# Reshaping a nanobody against an HxlR-type helix-turn-helix protein

## The starting design and its site

The starting design is a nanobody of 122 residues that sits against a strand and adjoining loop of its target, a bacterial HTH hxlR-type domain-containing protein.

Target sequence: MTKKISNSEKLFHCPVEATLSQIGGKYKMIILCHLIHDGTLRYNELQKYIPQATAKMLTQQLKELEHDGIIHRKVYPVVPPKTEYSLTERGKTLTDIIHSMRDWGRKYMAGSFEE

Starting nanobody sequence: QVQLQESGGGLVQAGGSLRLSCAASGRTSSIVWMGWFRQAPGKEREFVAAVNWSDGSTYNADSVKGRFTISRDNAKNTVSLQMNSLKPEDTAVYYCAALAEDDDTGKILVYWGQGTQVTVSS

In silico complex, binder last:
């Protein structure tokens, strides 16, 4: 019931643009791919999976995904701090999109990535 | 930054009660968890109790479950630890702690109070 209709006062030109407003960040789809495949991950595990991302950029992308209701962040009351990320029910609906992107990359960009 | 100020420590006989209080100031909107840790002489600092700042859920260490109750007052950014049925093994320095989000990096950092001594005599 509490789903937002828009994050701003402007409308998107098309549904694809609307989708990209929530998942079109530099690392967002990569983060989601790992969460779909590996389940709940700690911050440090995501850093290891995406070493090209600075800590600041990774954290900003995670905060945007959390704000848009796509992932959930759990902070444990322990020292040193422990933070975990997981897909929400809304985030899980992106699974087919992620798989389609992966399949396209496997078909048309073979040899461009590590297995 | 978050600053923490503790009060309420002291000396009490076994079976007695104490109430600790901790007030947070500074960038309190960034707090995710507040709670208490303790450190007895020669031991590592250990978790006692914490409250989630957004939903109010609480967690207690097994050693204090049923005896200690953590509560919060968001309007005053204060947590309290009611310690009942105190035992000599509860003797320690009690530290208020806050886990808070750093504005620049987004990392969760720990902030500590100065500690307050609780001594339980038999």
């Amino acid at each position: 019931m509490t789903k937002k209709i828009s994050n701003s006062e402007k409308l998107f030109h098309c549904p694809v643009e609307a989708t990209l407003s929530q998942i079109g960040g530099k690392y967002k789809m990569i983060i989601l791919c790992h969460l779909i495949h590996d389940g709940t991950l700690r911050y440090n595990e995501l850093q290891k999976y995406i070493p090209q991302a600075t800590a600041k950029m990774l954290t900003q992308q995670l905060k945007e995904l959390e704000h848009d209701g796509i992932i959930h962040r759990k902070v444990y009351p322990v020292v040193p701090p422990k933070t975990e990320y997981s897909l929400t029910e809304r985030g899980k609906t992106l699974t087919d999109i992620i798989h389609s992107m992966r399949d396209w990359g496997r078909k048309y960009m073979a040899g461009s990535f590590e297995e | 930054q978050v600053q923490l100020q503790e009060s309420g420590g002291g000396l009490v006989q076994a079976g007695g009660s104490l109430r600790l209080s901790c007030a947070a100031s500074g960038r309190t909107s960034s707090i995710v968890w507040m709670g208490w840790f303790r450190q007895a002489p020669g031991k590592e600092r250990e978790f006692v109790a914490a409250v989630n700042w957004s939903d109010g859920s609480t967690y207690n260490a097994d050693s204090v479950k049923g005896r200690f109750t953590i509560s919060r007052d968001n309007a005053k950014n204060t947590v309290s630890l009611q310690m009942n049925s105190l035992k000599p093994e509860d003797t320690a320095v009690y530290y208020c702690a806050a886990l808070a989000e750093d504005d620049d990096t987004g990392k969760i950092l720990v902030y500590w109070g100065q500690g307050t001594q609780v001594t339980v005599s038999s």

All structures and binding outcomes here are predictions, with no experimental measurements behind them. Residues are numbered sequentially along each chain, not by an antibody scheme.

The target offers a hydrophobic ridge made of Val75, Pro77, Val79 and Pro81. In the nanobody's CDR1, Val32 rests on Val75, while Trp33 covers Val75 and Pro77 and forms a hydrogen bond to the Val75 backbone. Ala50 of CDR2 meets Pro77, and framework residues Phe37 and Trp112 lie against Val79. From CDR3, Ile108 spans Val75 and Pro81, and Val110 touches Val79 and Pro81. Beside the ridge, binder Glu101 forms salt bridges with target Lys63 and Arg73.

Each step alters the incumbent, the best design so far.

## CDR2 and the middle of CDR3

Step 1 puts threonine in place of Ala50 and serine in place of Asp104, and predicted binding is essentially unchanged. Threonine lies on target Pro77 as alanine does, and the serine only grazes target Lys56, where the aspartate has no lasting partner. Binder Leu99 and Lys107 settle against target Pro77 and Tyr43 respectively, without net benefit. Neither substitution is kept.

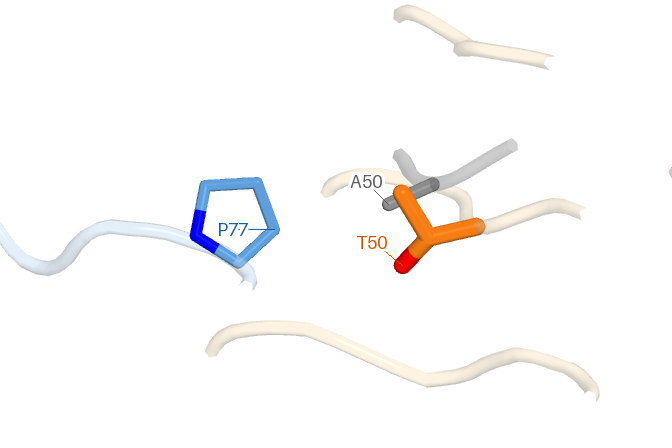
Threonine in place of Ala50 beside target Pro77, with the old side chain in gray, the new one in orange and the target in blue. Here and below, any dashes link polar atoms that lie close in one sampled model; the description keeps to bonds found in a majority of the models.

In step 2, leucine in place of Lys107 is predicted to improve binding. The lysine has no stable contact in the incumbent, whereas leucine nestles against Tyr43, Ala55 and Thr59 on the target's helices. An aromatic ring and methyl groups give this patch a nonpolar character, which probably suits a hydrocarbon side chain better than one ending in a charge. The Leu107 design becomes the incumbent.

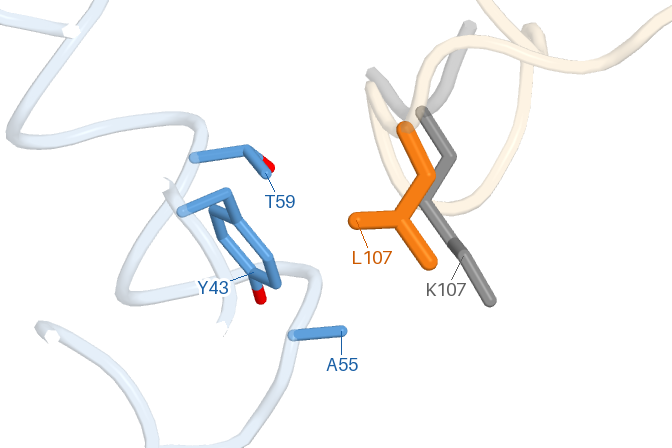
Leucine in place of Lys107, with target Tyr43, Ala55 and Thr59.

Step 3 combines leucine in place of Thr105 with arginine in place of Leu107, and the result is expected to be a much weaker binder. In the incumbent, Thr105 makes a backbone hydrogen bond to target Thr59, next to the patch that Leu107 covers. Neither new residue keeps a steady hold on the target. Either loss could matter, and this step cannot separate them. The pair is discarded.

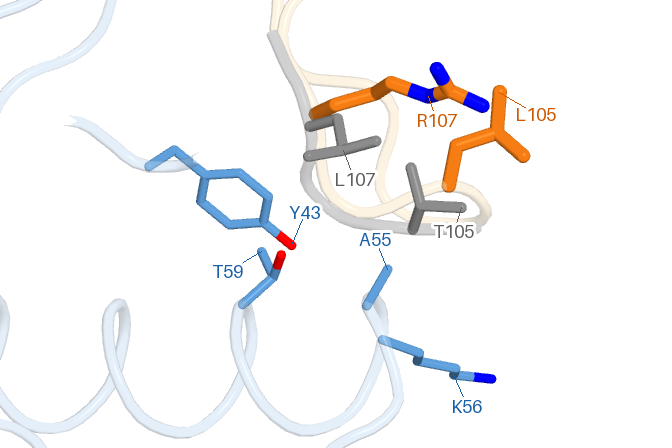
Leucine in place of Thr105 and arginine in place of Leu107, near target Tyr43, Ala55, Lys56 and Thr59.

With threonine in place of Leu107, in step 4, predicted binding is far weaker. Threonine gives up target Tyr43 and Ala55 and merely brushes Thr59, probably because it is too short and polar to cover the patch. A new contact between binder Phe47 and target Pro77 does not compensate, so leucine stays.

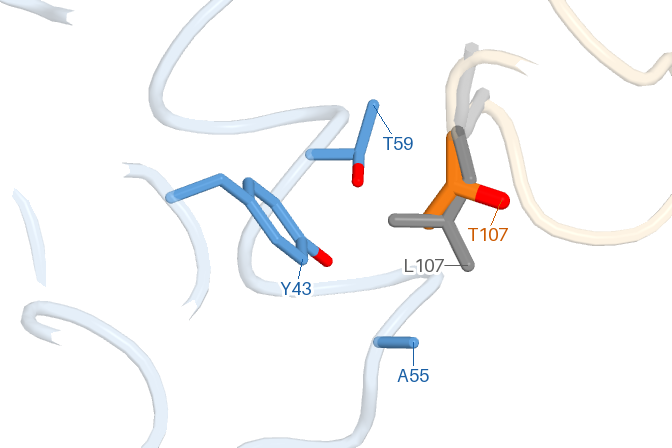
Threonine in place of Leu107, with target Tyr43, Ala55 and Thr59.

Step 5, glutamine in place of Thr105, is predicted to impair binding severely. The backbone hydrogen bond to target Thr59 gives way to glancing contacts with Lys56 and Thr59. The disturbance also spreads: binder Leu107 leaves target Thr59, and binder Glu101 loses its salt bridge to Lys63, although it gains packing against Arg73. This suggests that Thr105, which is retained, helps set the shape of the surrounding loop.

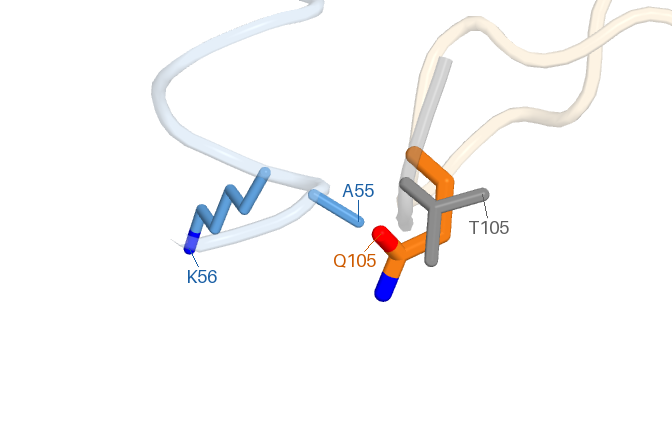
Glutamine in place of Thr105, near target Ala55 and Lys56.

Proline in place of Leu107 makes the design of step 6 less likely to bind, by the model. Proline keeps target Tyr43 and reaches Thr83, but abandons Ala55 and Thr59. Binder Thr105 also loses its hydrogen bond, perhaps because the proline ring restricts the backbone. A new salt bridge from binder Asp103 to target Lys63 is not enough, and the incumbent stands.

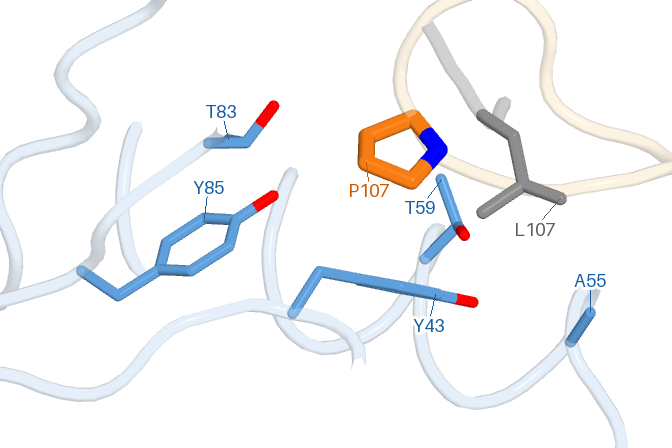
Proline in place of Leu107, among target Tyr43, Ala55, Thr59, Thr83 and Tyr85.

Step 7 tries phenylalanine in place of Leu107, and predicted binding is weaker. The ring lies against target Tyr43 and Ala55 but misses Thr59, and added contacts from binder Leu99 and Val110 to target Pro81 do not make up the difference. Hydrophobicity alone seems insufficient, since a flat ring apparently fits here less well than branched leucine. The substitution is dropped.

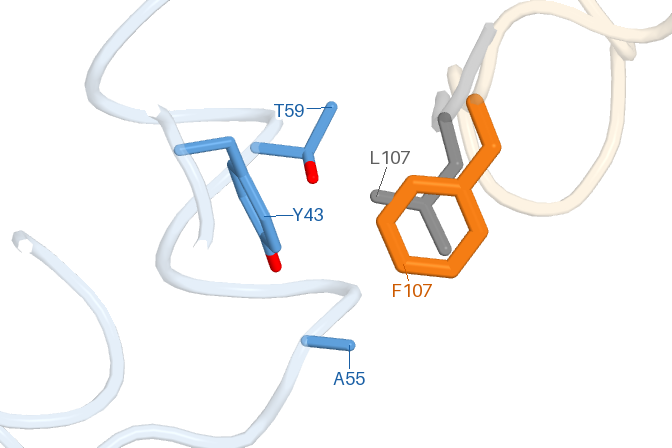
Phenylalanine in place of Leu107, with target Tyr43, Ala55 and Thr59.

## CDR1 and the target strand

In step 8, threonine in place of Val32 is expected to give a much weaker binder. Valine sits against target Val75, while threonine only skims Val75 and Arg73. The two side chains have nearly the same shape, but threonine exchanges a methyl group for a hydroxyl. The likely cost is a polar group facing a nonpolar surface that cannot replace its hydrogen bonds to water. Val32 remains.

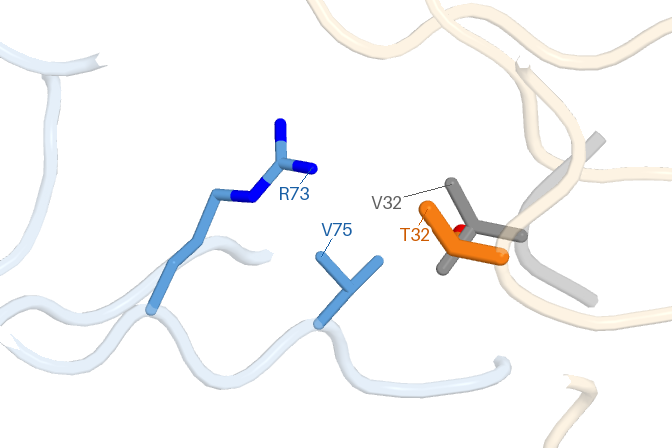
Threonine in place of Val32, beside target Arg73 and Val75.

## CDR3 between the helices and the ridge

Step 9 puts glycine in place of Leu107, which is predicted to impair binding greatly. Without a side chain, the packing on target Tyr43 and Ala55 disappears and only a faint touch on Thr59 survives. Binder Thr105 loses its hydrogen bond too, possibly because glycine loosens the loop. Although binder Val110 gains contact with target Pro81, the incumbent is unchanged.

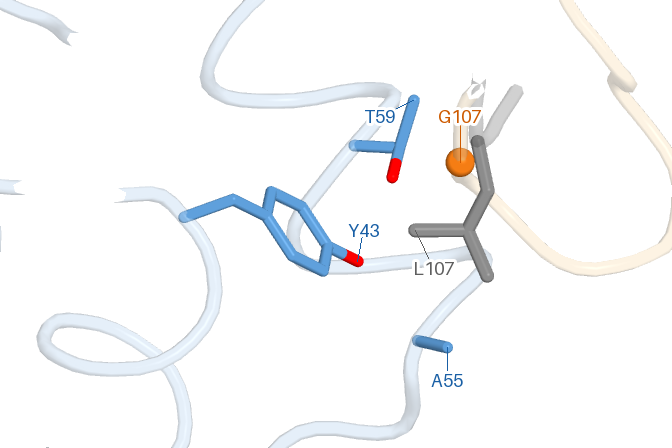
Glycine in place of Leu107, with target Tyr43, Ala55 and Thr59.

Valine in place of Leu99, in step 10, leaves the design far less likely to bind, by the model. Leucine rests on target Pro77 in the incumbent. The variant cannot be placed on the target with confidence, so there are no reliable contacts to explain the result. Valine's shorter reach is one possible cause. It is not carried forward.

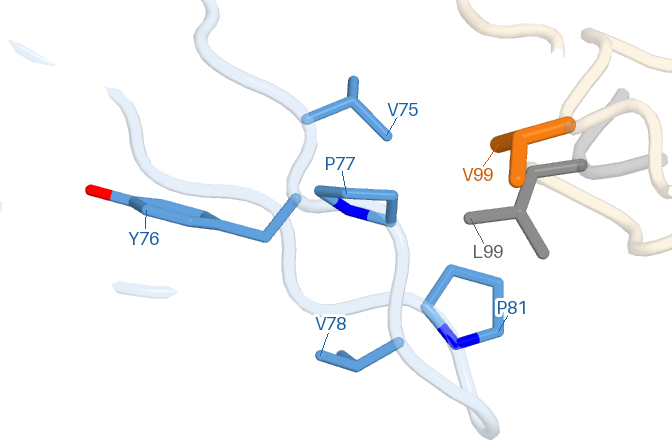
Valine in place of Leu99, near target Val75, Tyr76, Pro77, Val78 and Pro81.

Step 11 introduces serine in place of Gly106, and predicted binding weakens. Glycine lightly touches target Thr59. Serine adds equally marginal contacts with Lys63 and Arg73, and binder Thr105 comes to rest on target Lys56. These contacts do not explain the decline, though the loop may rely on backbone angles that glycine adopts most easily. Glycine is kept.

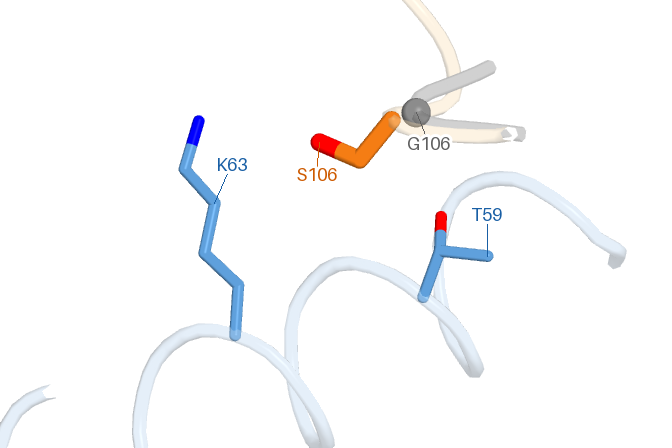
Serine in place of Gly106, near target Thr59 and Lys63.

In step 12, serine in place of Thr105 yields what is expected to be a weaker binder. The backbone hydrogen bond to target Thr59 persists, so no lost contact accounts for the change. Threonine's extra methyl group may help steady the loop in this design, and the incumbent keeps it.

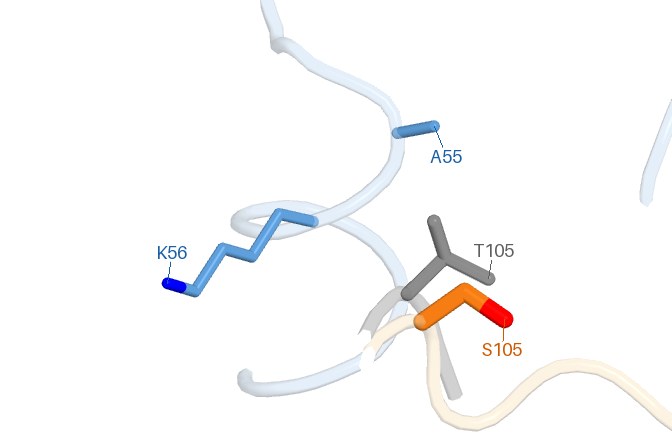
Serine in place of Thr105, near target Ala55 and Lys56.

Tryptophan in place of Thr105 follows in step 13 and is predicted to impair binding sharply. Despite its size, the indole only brushes target Ala55, Lys56 and Thr59. The backbone hydrogen bond is lost, and binder Leu107 slips off target Thr59. As with glutamine, a larger side chain seems to displace the loop, and the substitution is rejected.

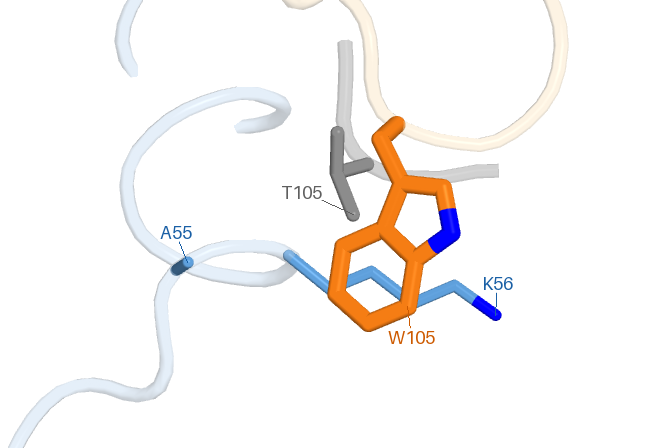
Tryptophan in place of Thr105, near target Ala55 and Lys56.

## Around the target's proline loop

Step 14 puts phenylalanine in place of Leu99, and predicted binding is stronger. Where leucine meets only target Pro77, the ring extends across Pro77, Val78 and Pro81. Aromatic faces often pack well against proline, and a benefit from greater reach would also fit the result with the smaller valine. Elsewhere, binder Thr105 gains contact with target Ala55, and binder Val110 shifts from target Val79 to Pro81. The design with Phe99 and Leu107 is the new incumbent.

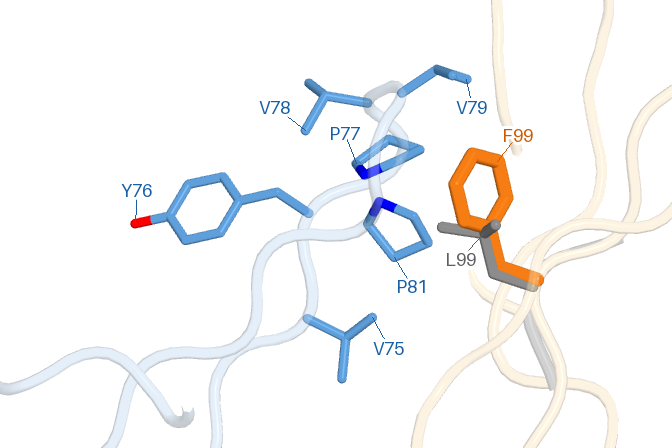
Phenylalanine in place of Leu99, with target Val75, Tyr76, Pro77, Val78, Val79 and Pro81.

Step 15 pairs lysine in place of the binder's Tyr59 with glutamate in place of Asp103, and together they are predicted to improve binding. The tyrosine has no lasting contact, whereas lysine leans on target Pro77, presumably through the hydrocarbon part of its side chain. Position 103 has no steady partner before or after. The new contact is a plausible contributor, but neither substitution is tested alone, so the credit belongs to the pair. Both pass into the incumbent.

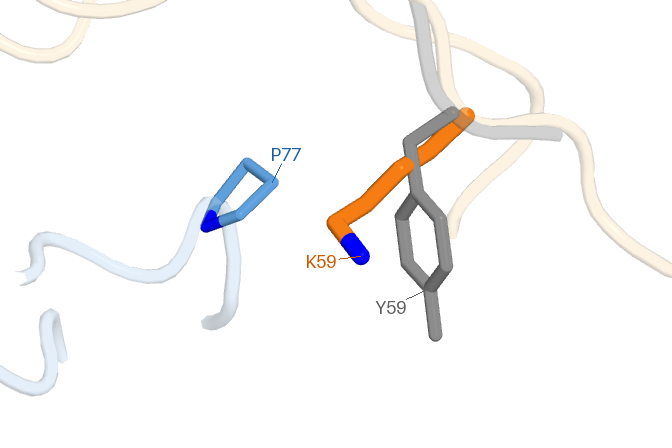
Lysine in place of binder Tyr59, beside target Pro77.

## The returning arm of CDR3

In step 16, threonine in place of Leu107 and leucine in place of Ile108 make the design much less likely to bind, by the model. Leu108 preserves isoleucine's contacts with target Val75 and Pro81, but Thr107 holds only Tyr43, losing Ala55 and Thr59. Step 4 points to threonine as the probable cause, although a cost at position 108 cannot be excluded. Neither is adopted.

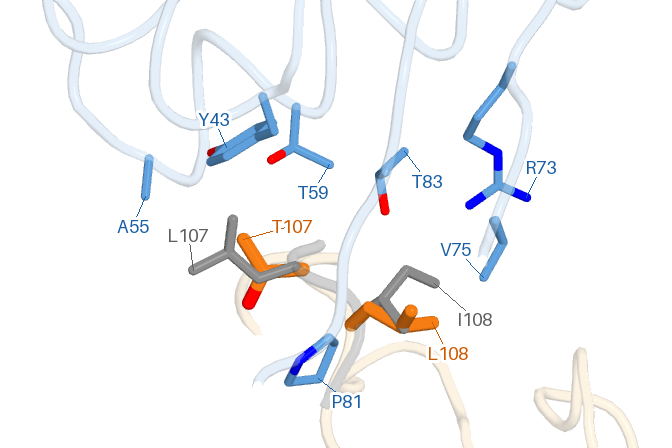
Threonine in place of Leu107 and leucine in place of Ile108, with target Tyr43, Ala55, Thr59, Arg73, Val75, Pro81 and Thr83.

Step 17 joins serine in place of Thr105 with valine in place of Leu109, and predicted binding stays about level. Serine retains the backbone hydrogen bond to target Thr59, and valine, like leucine, scarcely reaches target Pro81. Serine alone is unfavorable in step 12, and the contacts do not reveal whether Val109 or the intervening substitutions make the difference. The incumbent stays.

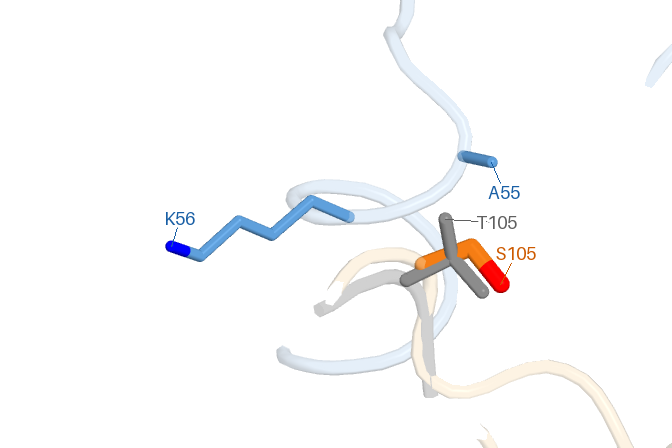
Serine in place of Thr105, shown with target Ala55 and Lys56.

## The complete interface

The best design overall is the incumbent from step 15, which differs from the start by Lys59, Phe99, Glu103 and Leu107. It is expected to be a far stronger binder than the starting nanobody, and its interface is modelled with confidence.

Final nanobody sequence: QVQLQESGGGLVQAGGSLRLSCAASGRTSSIVWMGWFRQAPGKEREFVAAVNWSDGSTKNADSVKGRFTISRDNAKNTVSLQMNSLKPEDTAVYYCAAFAEDEDTGLILVYWGQGTQVTVSS

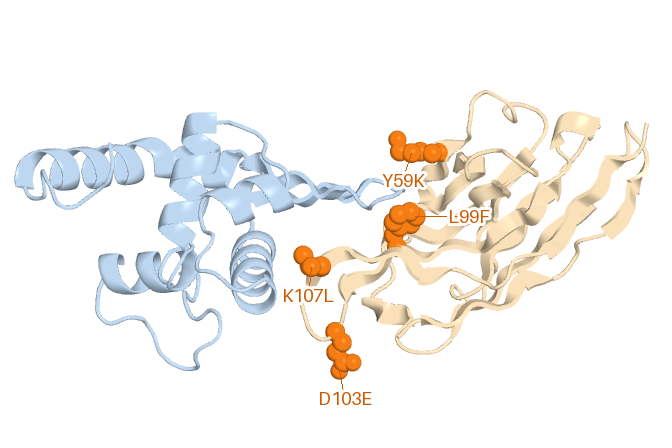
The whole final complex, with the target in pale blue, the binder in pale orange and the side chains that differ from the start as orange spheres.

## What this target wants from a binder

The predictions favor nonpolar coverage of both the ridge and the helical patch. On the ridge, they prefer phenylalanine at binder position 99, spanning target Pro77, Val78 and Pro81, and valine at position 32 against target Val75. Binder Trp33, Phe47, Ala50 and Lys59 gather around Pro77, with Lys59 supported only in combination with Glu103. Binder Phe37 and Trp112 cover Val79, while Ile108 and Val110 meet Pro81. Most of these surrounding positions are never varied alone, so their importance is inferred from the structure.

On the helices, the predictions favor a medium-sized aliphatic side chain at binder position 107, where leucine alone among those tried covers target Tyr43, Ala55 and Thr59 together. The neighboring loop does best with small residues: Thr105, with its backbone hydrogen bond to target Thr59, and Gly106. Acidic Glu101 complements target Lys63 and Arg73, though no alternative is tested.

The predictions disfavor a hydroxyl at binder position 32, a shorter side chain at 99, long or bulky residues at 105, serine at 106, and charged, small, backbone-constraining or aromatic residues at 107. Scattered light contacts count for little in these models when a substitution sacrifices close nonpolar packing or pulls CDR3 away from target Thr59.